# Fitting a minibinder to an archaeal ArsR family regulator

A phenylalanine sat near the end of the target's chain, on a helical stretch where leucine, isoleucine and valine mingled with charged residues. The target was an archaeal transcriptional regulator of the ArsR family, possibly just one domain of it, and its partner was a 94-residue minibinder. All structures and verdicts on binding came from computation, with nothing measured.

Target sequence: MENRRIIEDILSKSSLRVIRALALNPLATKYTISKITSLKHRDVTRALAKLHEYNIIVEIKGTYNRYKLNYENRIVNRLLRFLEDVGYI

Starting binder: DSFLFRFLLNFSKEQLQRGKKLVESAIKKVKNPEKRRLLRRAIDSFFDFIEAVNEDGNKKNSGLAVAIVEIFLTFLRKNGVFIDEEPIEEVFSQ

Here is the predicted structure of the unmutated complex.
Amino acid sequence: MENRRIIEDILSKSSLRVIRALALNPLATKYTISKITSLKHRDVTRALAKLHEYNIIVEIKGTYNRYKLNYENRIVNRLLRFLEDVGYI
Amino acid sequence: DSFLFRFLLNFSKEQLQRGKKLVESAIKKVKNPEKRRLLRRAIDSFFDFIEAVNEDGNKKNSGLAVAIVEIFLTFLRKNGVFIDEEPIEEVFSQ
């Protein structure tokens, strides 16, 4: 709990919260991400854009776009392993 | 705060291995064997992640990696592991 708060204060809080939300709730909409993370829609949109640029997430087009972590990316797999090992997820 | 870990992503494979050995040496002082095991696991996954970012070659991932370095340092400090960065910075500045 304290580790998670410190981590979010040091890093881009939005991006890290979104990554955690997608690890725990696969294939989520922006609305679901915003609700889980307590981030405003603007902050969710910006975080998703950054994560997409880094090839960390995949966008699934539809009436409401859905997002998931890109598990085909080795960086994502190793990132999640590390975050689990330090107790963030 | 951490000068060394901000630049880890630009280090050669040899420099990364030296950095890993320094962290591994620092956890030898931890007396609790279960805590030492958890610290070792986090060290391994951290450096595996950094290696993957370096091998990818996409410099845009370096911002995320810098952020993850800060998480790692915070985790070490919370568990009583402190890395003396001034001697390391002096070596790499030469």

The binder approached with its third and fourth helices. Its Ser45, Phe46, Ile68, Ile71 and Phe72 surrounded that phenylalanine, the target's Phe82, while charged residues formed salt bridges nearby. In each round, a script made one or two swaps in the template, meaning the best design so far, and the variant was compared with it.

## Round 1: Phe49→Asp

With Phe49→Asp, the modelled interface deteriorated sharply. The phenylalanine, on helix 3, had rested against the target's Ile75, Arg78 and Leu79, and the variant found no reliable pose. Aspartate probably failed to cover this largely greasy patch and put a charge where it was costly to bury, despite the neighbouring arginine.

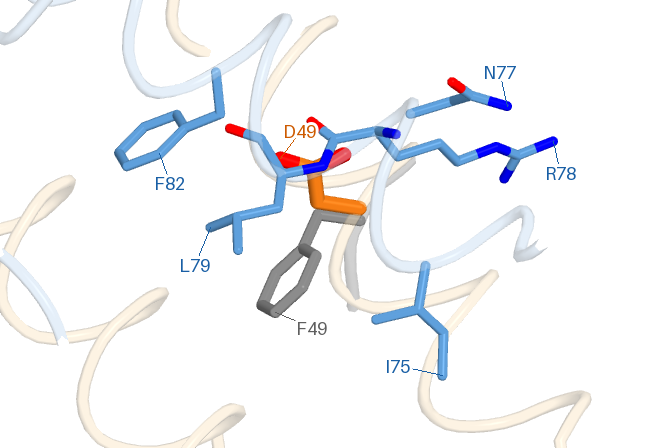
Phe49→Asp overlaid on the template's pose near Ile75, Arg78 and Leu79, with the old side chain gray, the new one orange and target residues blue. Only one of the repeated predictions is pictured each time, with dashes for its possible hydrogen bonds; some don't hold up in repeat predictions, and the text doesn't count them.

## Round 2: Ala42→Gln/Phe49→Trp

Ala42→Gln/Phe49→Trp also brought a large deterioration in the model. On helix 3, Ala42 had only grazed the target, whereas glutamine hydrogen-bonded to the backbone of its Asp85 and touched Val86. Tryptophan kept Phe49's partners, but the binder's Asp48 stopped packing against Arg78. Further contacts appeared with the target's Leu11 and Asn3. The bulkier side chains may have disturbed the fit, though neither was tested alone.

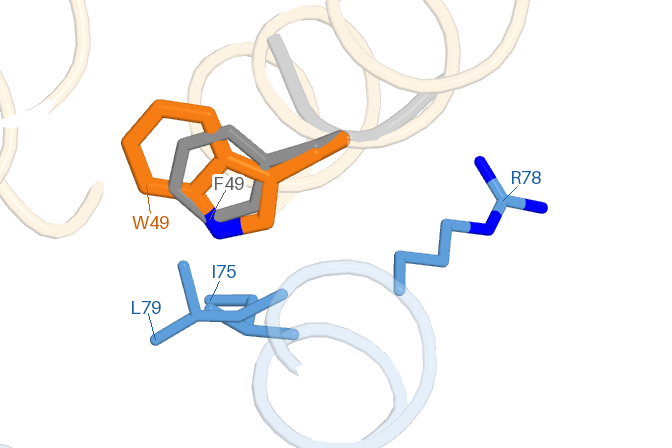
Phe49→Trp beside the target's Ile75, Arg78 and Leu79.

## Round 3: Ser45→Thr/Phe72→Pro

The predicted interface deteriorated severely after Ser45→Thr/Phe72→Pro, and no dependable pose remained. Ser45, on helix 3, had hydrogen-bonded to the target's Asp85 and touched Arg81 and Phe82, while Phe72 had met Phe82 from helix 4. Proline removed a ring and probably strained the helix, but threonine's extra methyl could also have contributed.

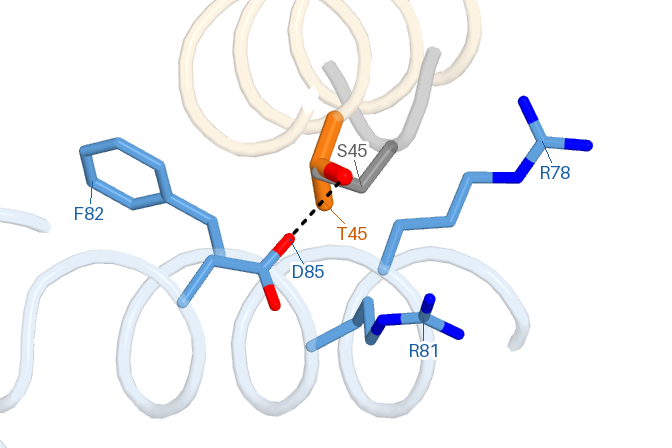
Ser45→Thr among the target's Arg78, Arg81, Phe82 and Asp85.

## Round 4: Glu70→Tyr

Glu70→Tyr left the modelled interface essentially unchanged. Neither side chain made a persistent contact from this helix 4 position, so the ring apparently had nothing to engage. The template stayed as it was.

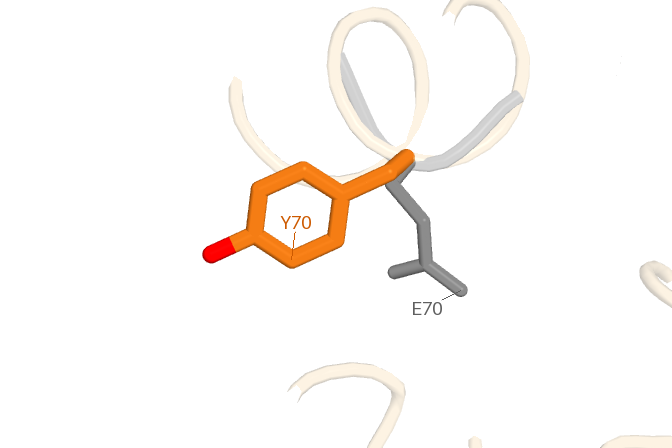
Glu70→Tyr with the old binder overlaid on the new pose and no target residue near enough to draw.

## Round 5: Phe72→Lys/Phe75→Met

A steep deterioration of the computed interface followed Phe72→Lys/Phe75→Met. These helix 4 rings had lain against the target's Phe82 and Val86, respectively, and the variant could not be placed with confidence. A charged lysine beside Phe82 was a plausible cause, although the paired swaps left that unproven.

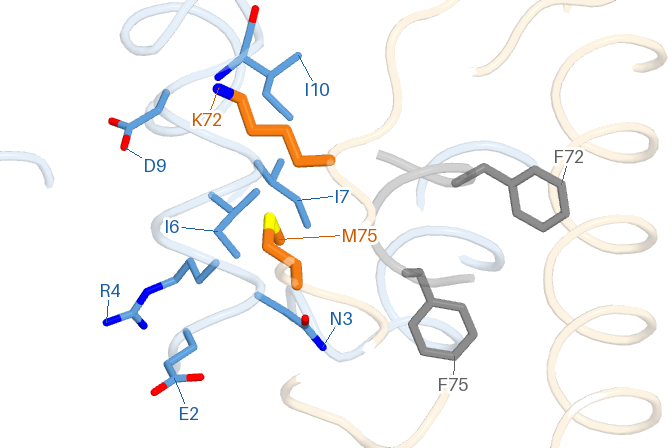
Phe72→Lys/Phe75→Met overlaid on the template's pose, with the target's Asn3, Ile6, Ile7 and Ile10 among the residues drawn.

## Round 6: Ser45→Gly

Ser45→Gly made the modelled interface deteriorate clearly. The hydrogen bond to the target's Asp85 and the packing against Arg81 disappeared, and glycine scarcely reached Phe82. The binder's Leu64 gained a contact with Ile19, without making up the loss. Serine's hydroxyl seemed useful here, and glycine may also have loosened the helix.

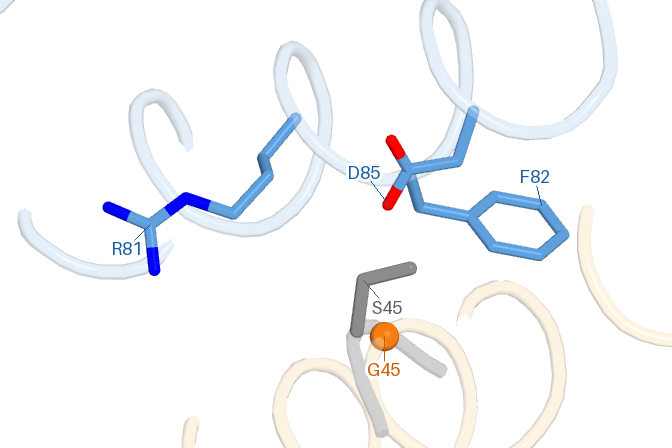
Ser45→Gly facing the target's Arg81, Phe82 and Asp85.

## Round 7: Ser45→Phe/Ile71→Phe

Under Ser45→Phe/Ile71→Phe, the predicted interface deteriorated badly and no trustworthy pose emerged. Both original residues had touched the target's Phe82, Ile71 doing so from helix 4. The new rings may have overcrowded that region, and the hydroxyl that bonded to Asp85 was gone.

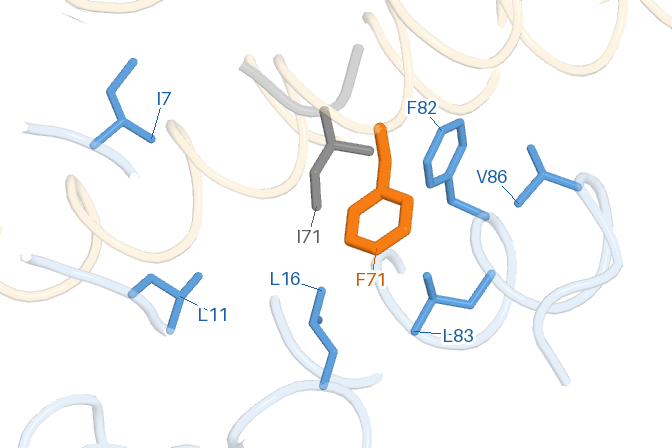
Ile71→Phe near the target's Leu16, Phe82, Leu83 and Val86.

## Round 8: Asp56→Tyr

The modelled interface held steady with Asp56→Tyr. Aspartate, on helix 3, had touched the target's Ile75, while tyrosine instead lay against Arg74 and hydrogen-bonded to it. Elsewhere, the binder's Val53 lost Ile75 and its Leu64 gained Ile19. Gains and losses apparently balanced, and the swap was not kept.

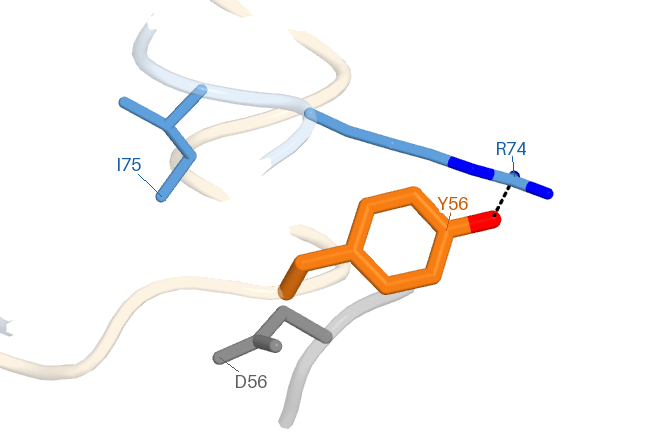
Asp56→Tyr beside the target's Arg74 and Ile75.

## Round 9: Ile68→Ser/Phe75→His

Ile68→Ser/Phe75→His improved the modelled interface, and the variant became the template. On helix 4, serine kept Ile68's contact with the target's Phe82 but gave up Leu79, while histidine still met Val86. The binder's Leu64 now reached Leu16 and Ile19, and its Ala67 reached Leu16. A smaller residue at 68 may have let the helix settle against this hydrophobic surface, but neither swap could be credited separately.

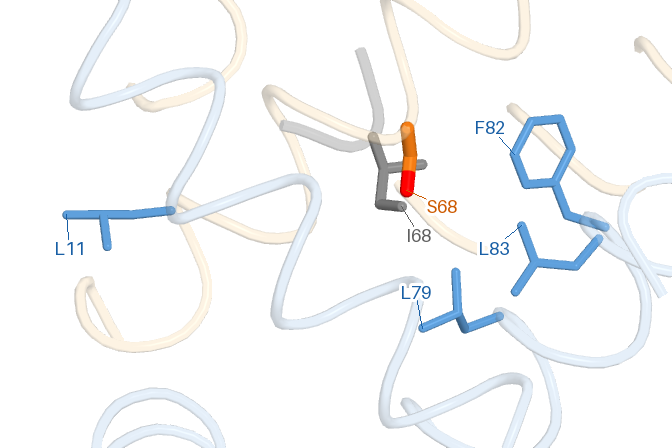
Ile68→Ser near the target's Leu11, Leu79, Phe82 and Leu83.

## Round 10: Ala42→Arg/Glu70→Asp

Ala42→Arg/Glu70→Asp caused a clear deterioration in the predicted interface. Arginine touched the target's Asp85 and Val86 and hydrogen-bonded to the Asp85 backbone, but packing was lost between the binder's Arg41 and Asp85, Ser45 and Arg81, and Ser68 and Phe82.

In this template, Glu70 formed a salt bridge with the target's Lys13, albeit close to the like-charged Asp9. The shorter aspartate hardly reached the lysine. Either crowding at 42 or the lost bridge could have been responsible.

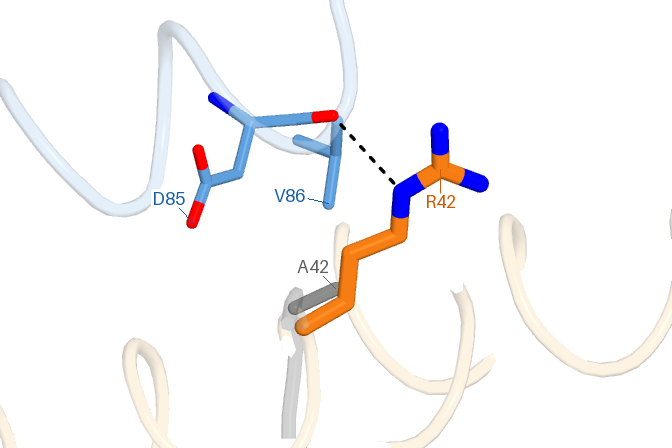
Ala42→Arg against the target's Asp85 and Val86.

## Round 11: Lys60→Arg

Lys60→Arg made no appreciable difference to the computed interface and was set aside. Both helix 4 residues packed against the target's Tyr54 and made a backbone hydrogen bond with it. Arginine formed a salt bridge with Glu53, which lysine had also touched, so either long cation seemed suitable.

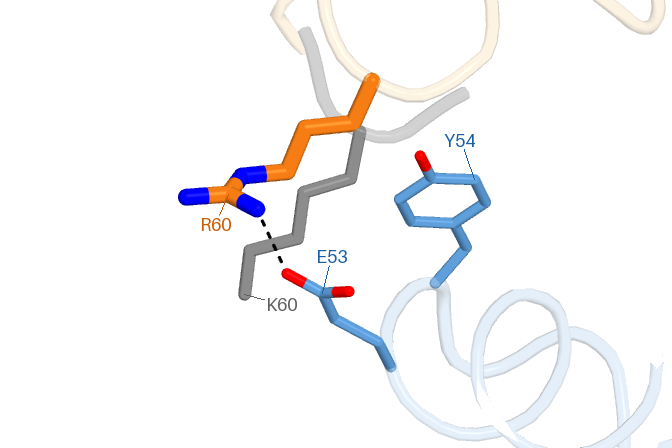
Lys60→Arg beside the target's Glu53 and Tyr54.

## Round 12: Phe49→His

With Phe49→His came a drastic deterioration of the modelled interface. Phenylalanine had covered the target's Arg78 and Leu79 in this template, and histidine yielded no credible pose. A smaller, more polar ring was apparently insufficient, which agreed with the aspartate result in pointing to a need for hydrophobic surface.

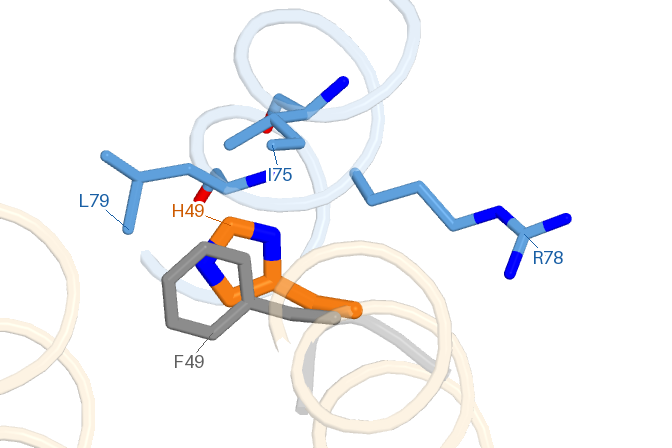
Phe49→His overlaid on the template's pose near the target's Ile75, Arg78 and Leu79.

## Round 13: Phe5→Ile

After Phe5→Ile, the predicted interface was much as before, and the template stood. This helix 1 phenylalanine had merely brushed the target's Glu8, and isoleucine made no lasting contact, so there was probably little to lose.

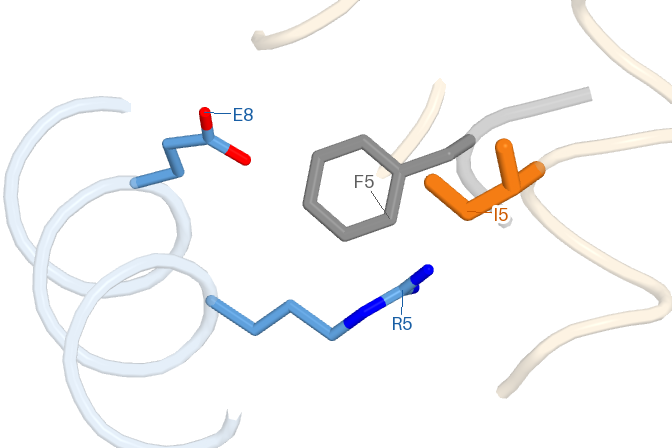
Phe5→Ile near the target's Arg5 and Glu8.

## Round 14: Phe46→Tyr

Phe46→Tyr neither improved nor worsened the modelled interface noticeably, and was not adopted. Both rings leaned on the target's Phe82 from helix 3, although the binder's Ala67 lost its packing against Ser12. The added hydroxyl seemed tolerated as long as the ring stayed in contact.

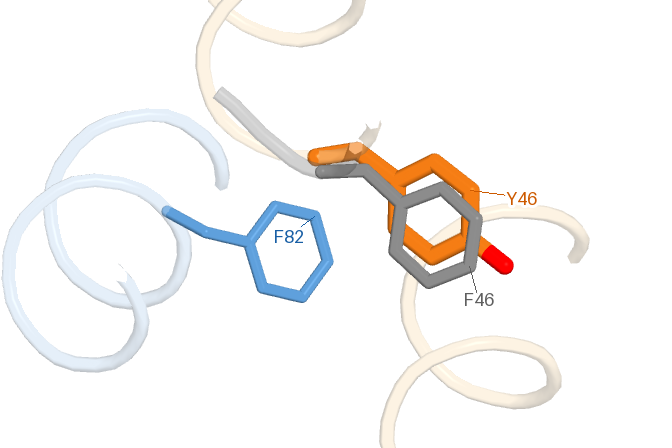
Phe46→Tyr against the target's Phe82.

## Round 15: Val66→Tyr/Ser68→Trp

The computed interface deteriorated greatly with Val66→Tyr/Ser68→Trp. On helix 4, Val66 had skimmed the target's Asp9, and tyrosine found no stable partner. Tryptophan exchanged serine's Phe82 contact for Leu16, Ile19, Leu79 and Leu83, and the pose shifted. The binder's Leu64 lost Leu16 and Ile19, while Ala67 traded Ser12 for Leu11. The large ring probably displaced the helix despite its own extensive packing, though it was not tested alone.

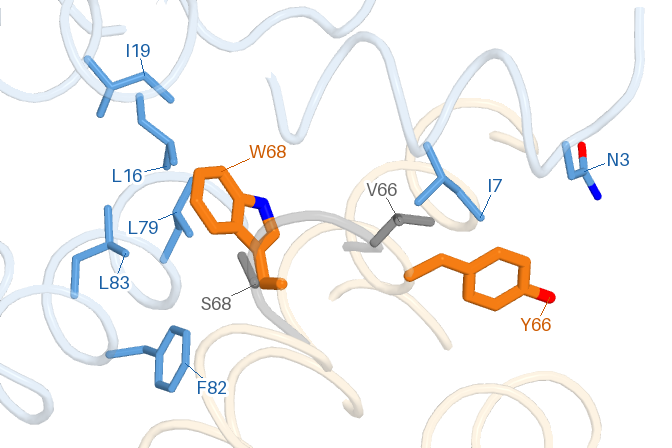
Val66→Tyr/Ser68→Trp with the target's Leu16, Ile19, Leu79, Phe82 and Leu83.

## Round 16: Ile71→Met

Ile71→Met improved the predicted interface and was carried into the template. Isoleucine had touched the target's Phe82 and Tyr88, and methionine kept both while extending to Leu83 and Val86. Its longer, unbranched and flexible side chain probably followed this hydrophobic surface more closely.

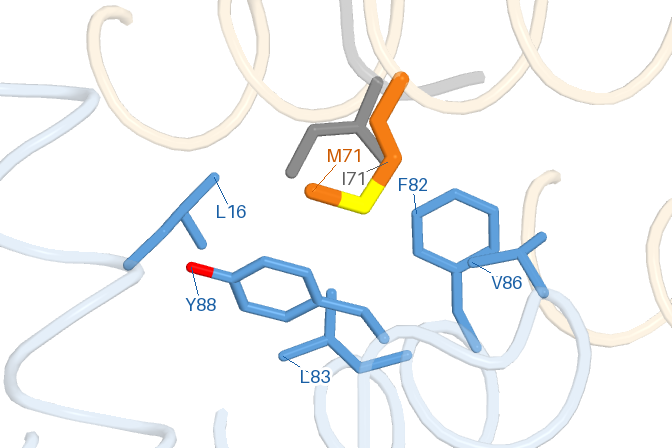
Ile71→Met among the target's Phe82, Leu83, Val86 and Tyr88.

## Round 17: Arg41→Lys

Arg41→Lys left the modelled interface about level and was not retained. Either residue packed against the target's Asp85 from helix 3, suggesting that arginine's guanidinium group offered no particular advantage.

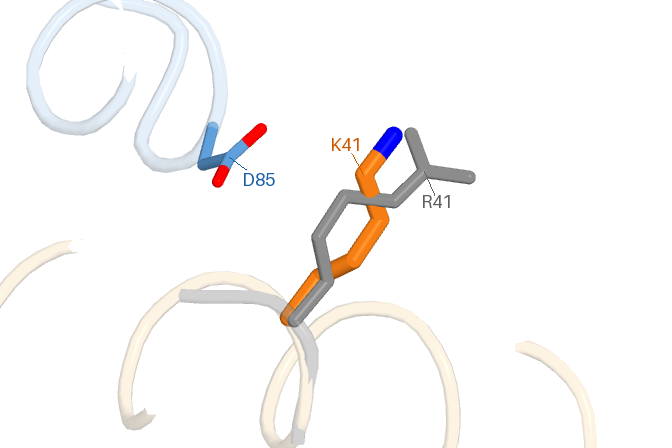
Arg41→Lys beside the target's Asp85.

## The resulting design

The best design carried Ile68→Ser/Ile71→Met/Phe75→His, all on helix 4. Its interface was confidently predicted and improved on the starting model.

Final binder: DSFLFRFLLNFSKEQLQRGKKLVESAIKKVKNPEKRRLLRRAIDSFFDFIEAVNEDGNKKNSGLAVASVEMFLTHLRKNGVFIDEEPIEEVFSQ

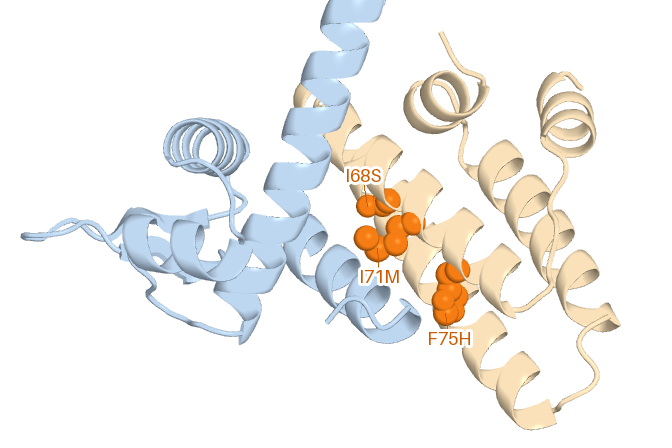
The final complex, with the target pale blue, the binder pale orange and the side chains changed from the start as orange spheres.

## What the target asked of a binder

The predictions favored a close hydrophobic fit around the target's Phe82 and Leu79. On the binder, that meant phenylalanine at 49, either phenylalanine or tyrosine at 46, and a flexible methionine at 71. Serine at 45 supplied a small hydrogen-bonding partner for the target's Asp85. Phenylalanine at 72 looked worth keeping, although it was only replaced in pairs.

Serine at 68 and histidine at 75 were favored together, in a pose that let the binder's Leu64 lie against the target's Leu16 and Ile19. At the rim, lysine and arginine served about equally at 41 and 60, each facing an acidic target residue.

The predictions disfavored aspartate or histidine at 49 and glycine at 45. Less certainly, since the evidence came from paired swaps, they argued against long side chains at 42, phenylalanines at 45 and 71, tryptophan at 49 or 68, and proline or lysine at 72. Extra contacts from one side chain were a poor bargain in the models when its neighbours lost theirs.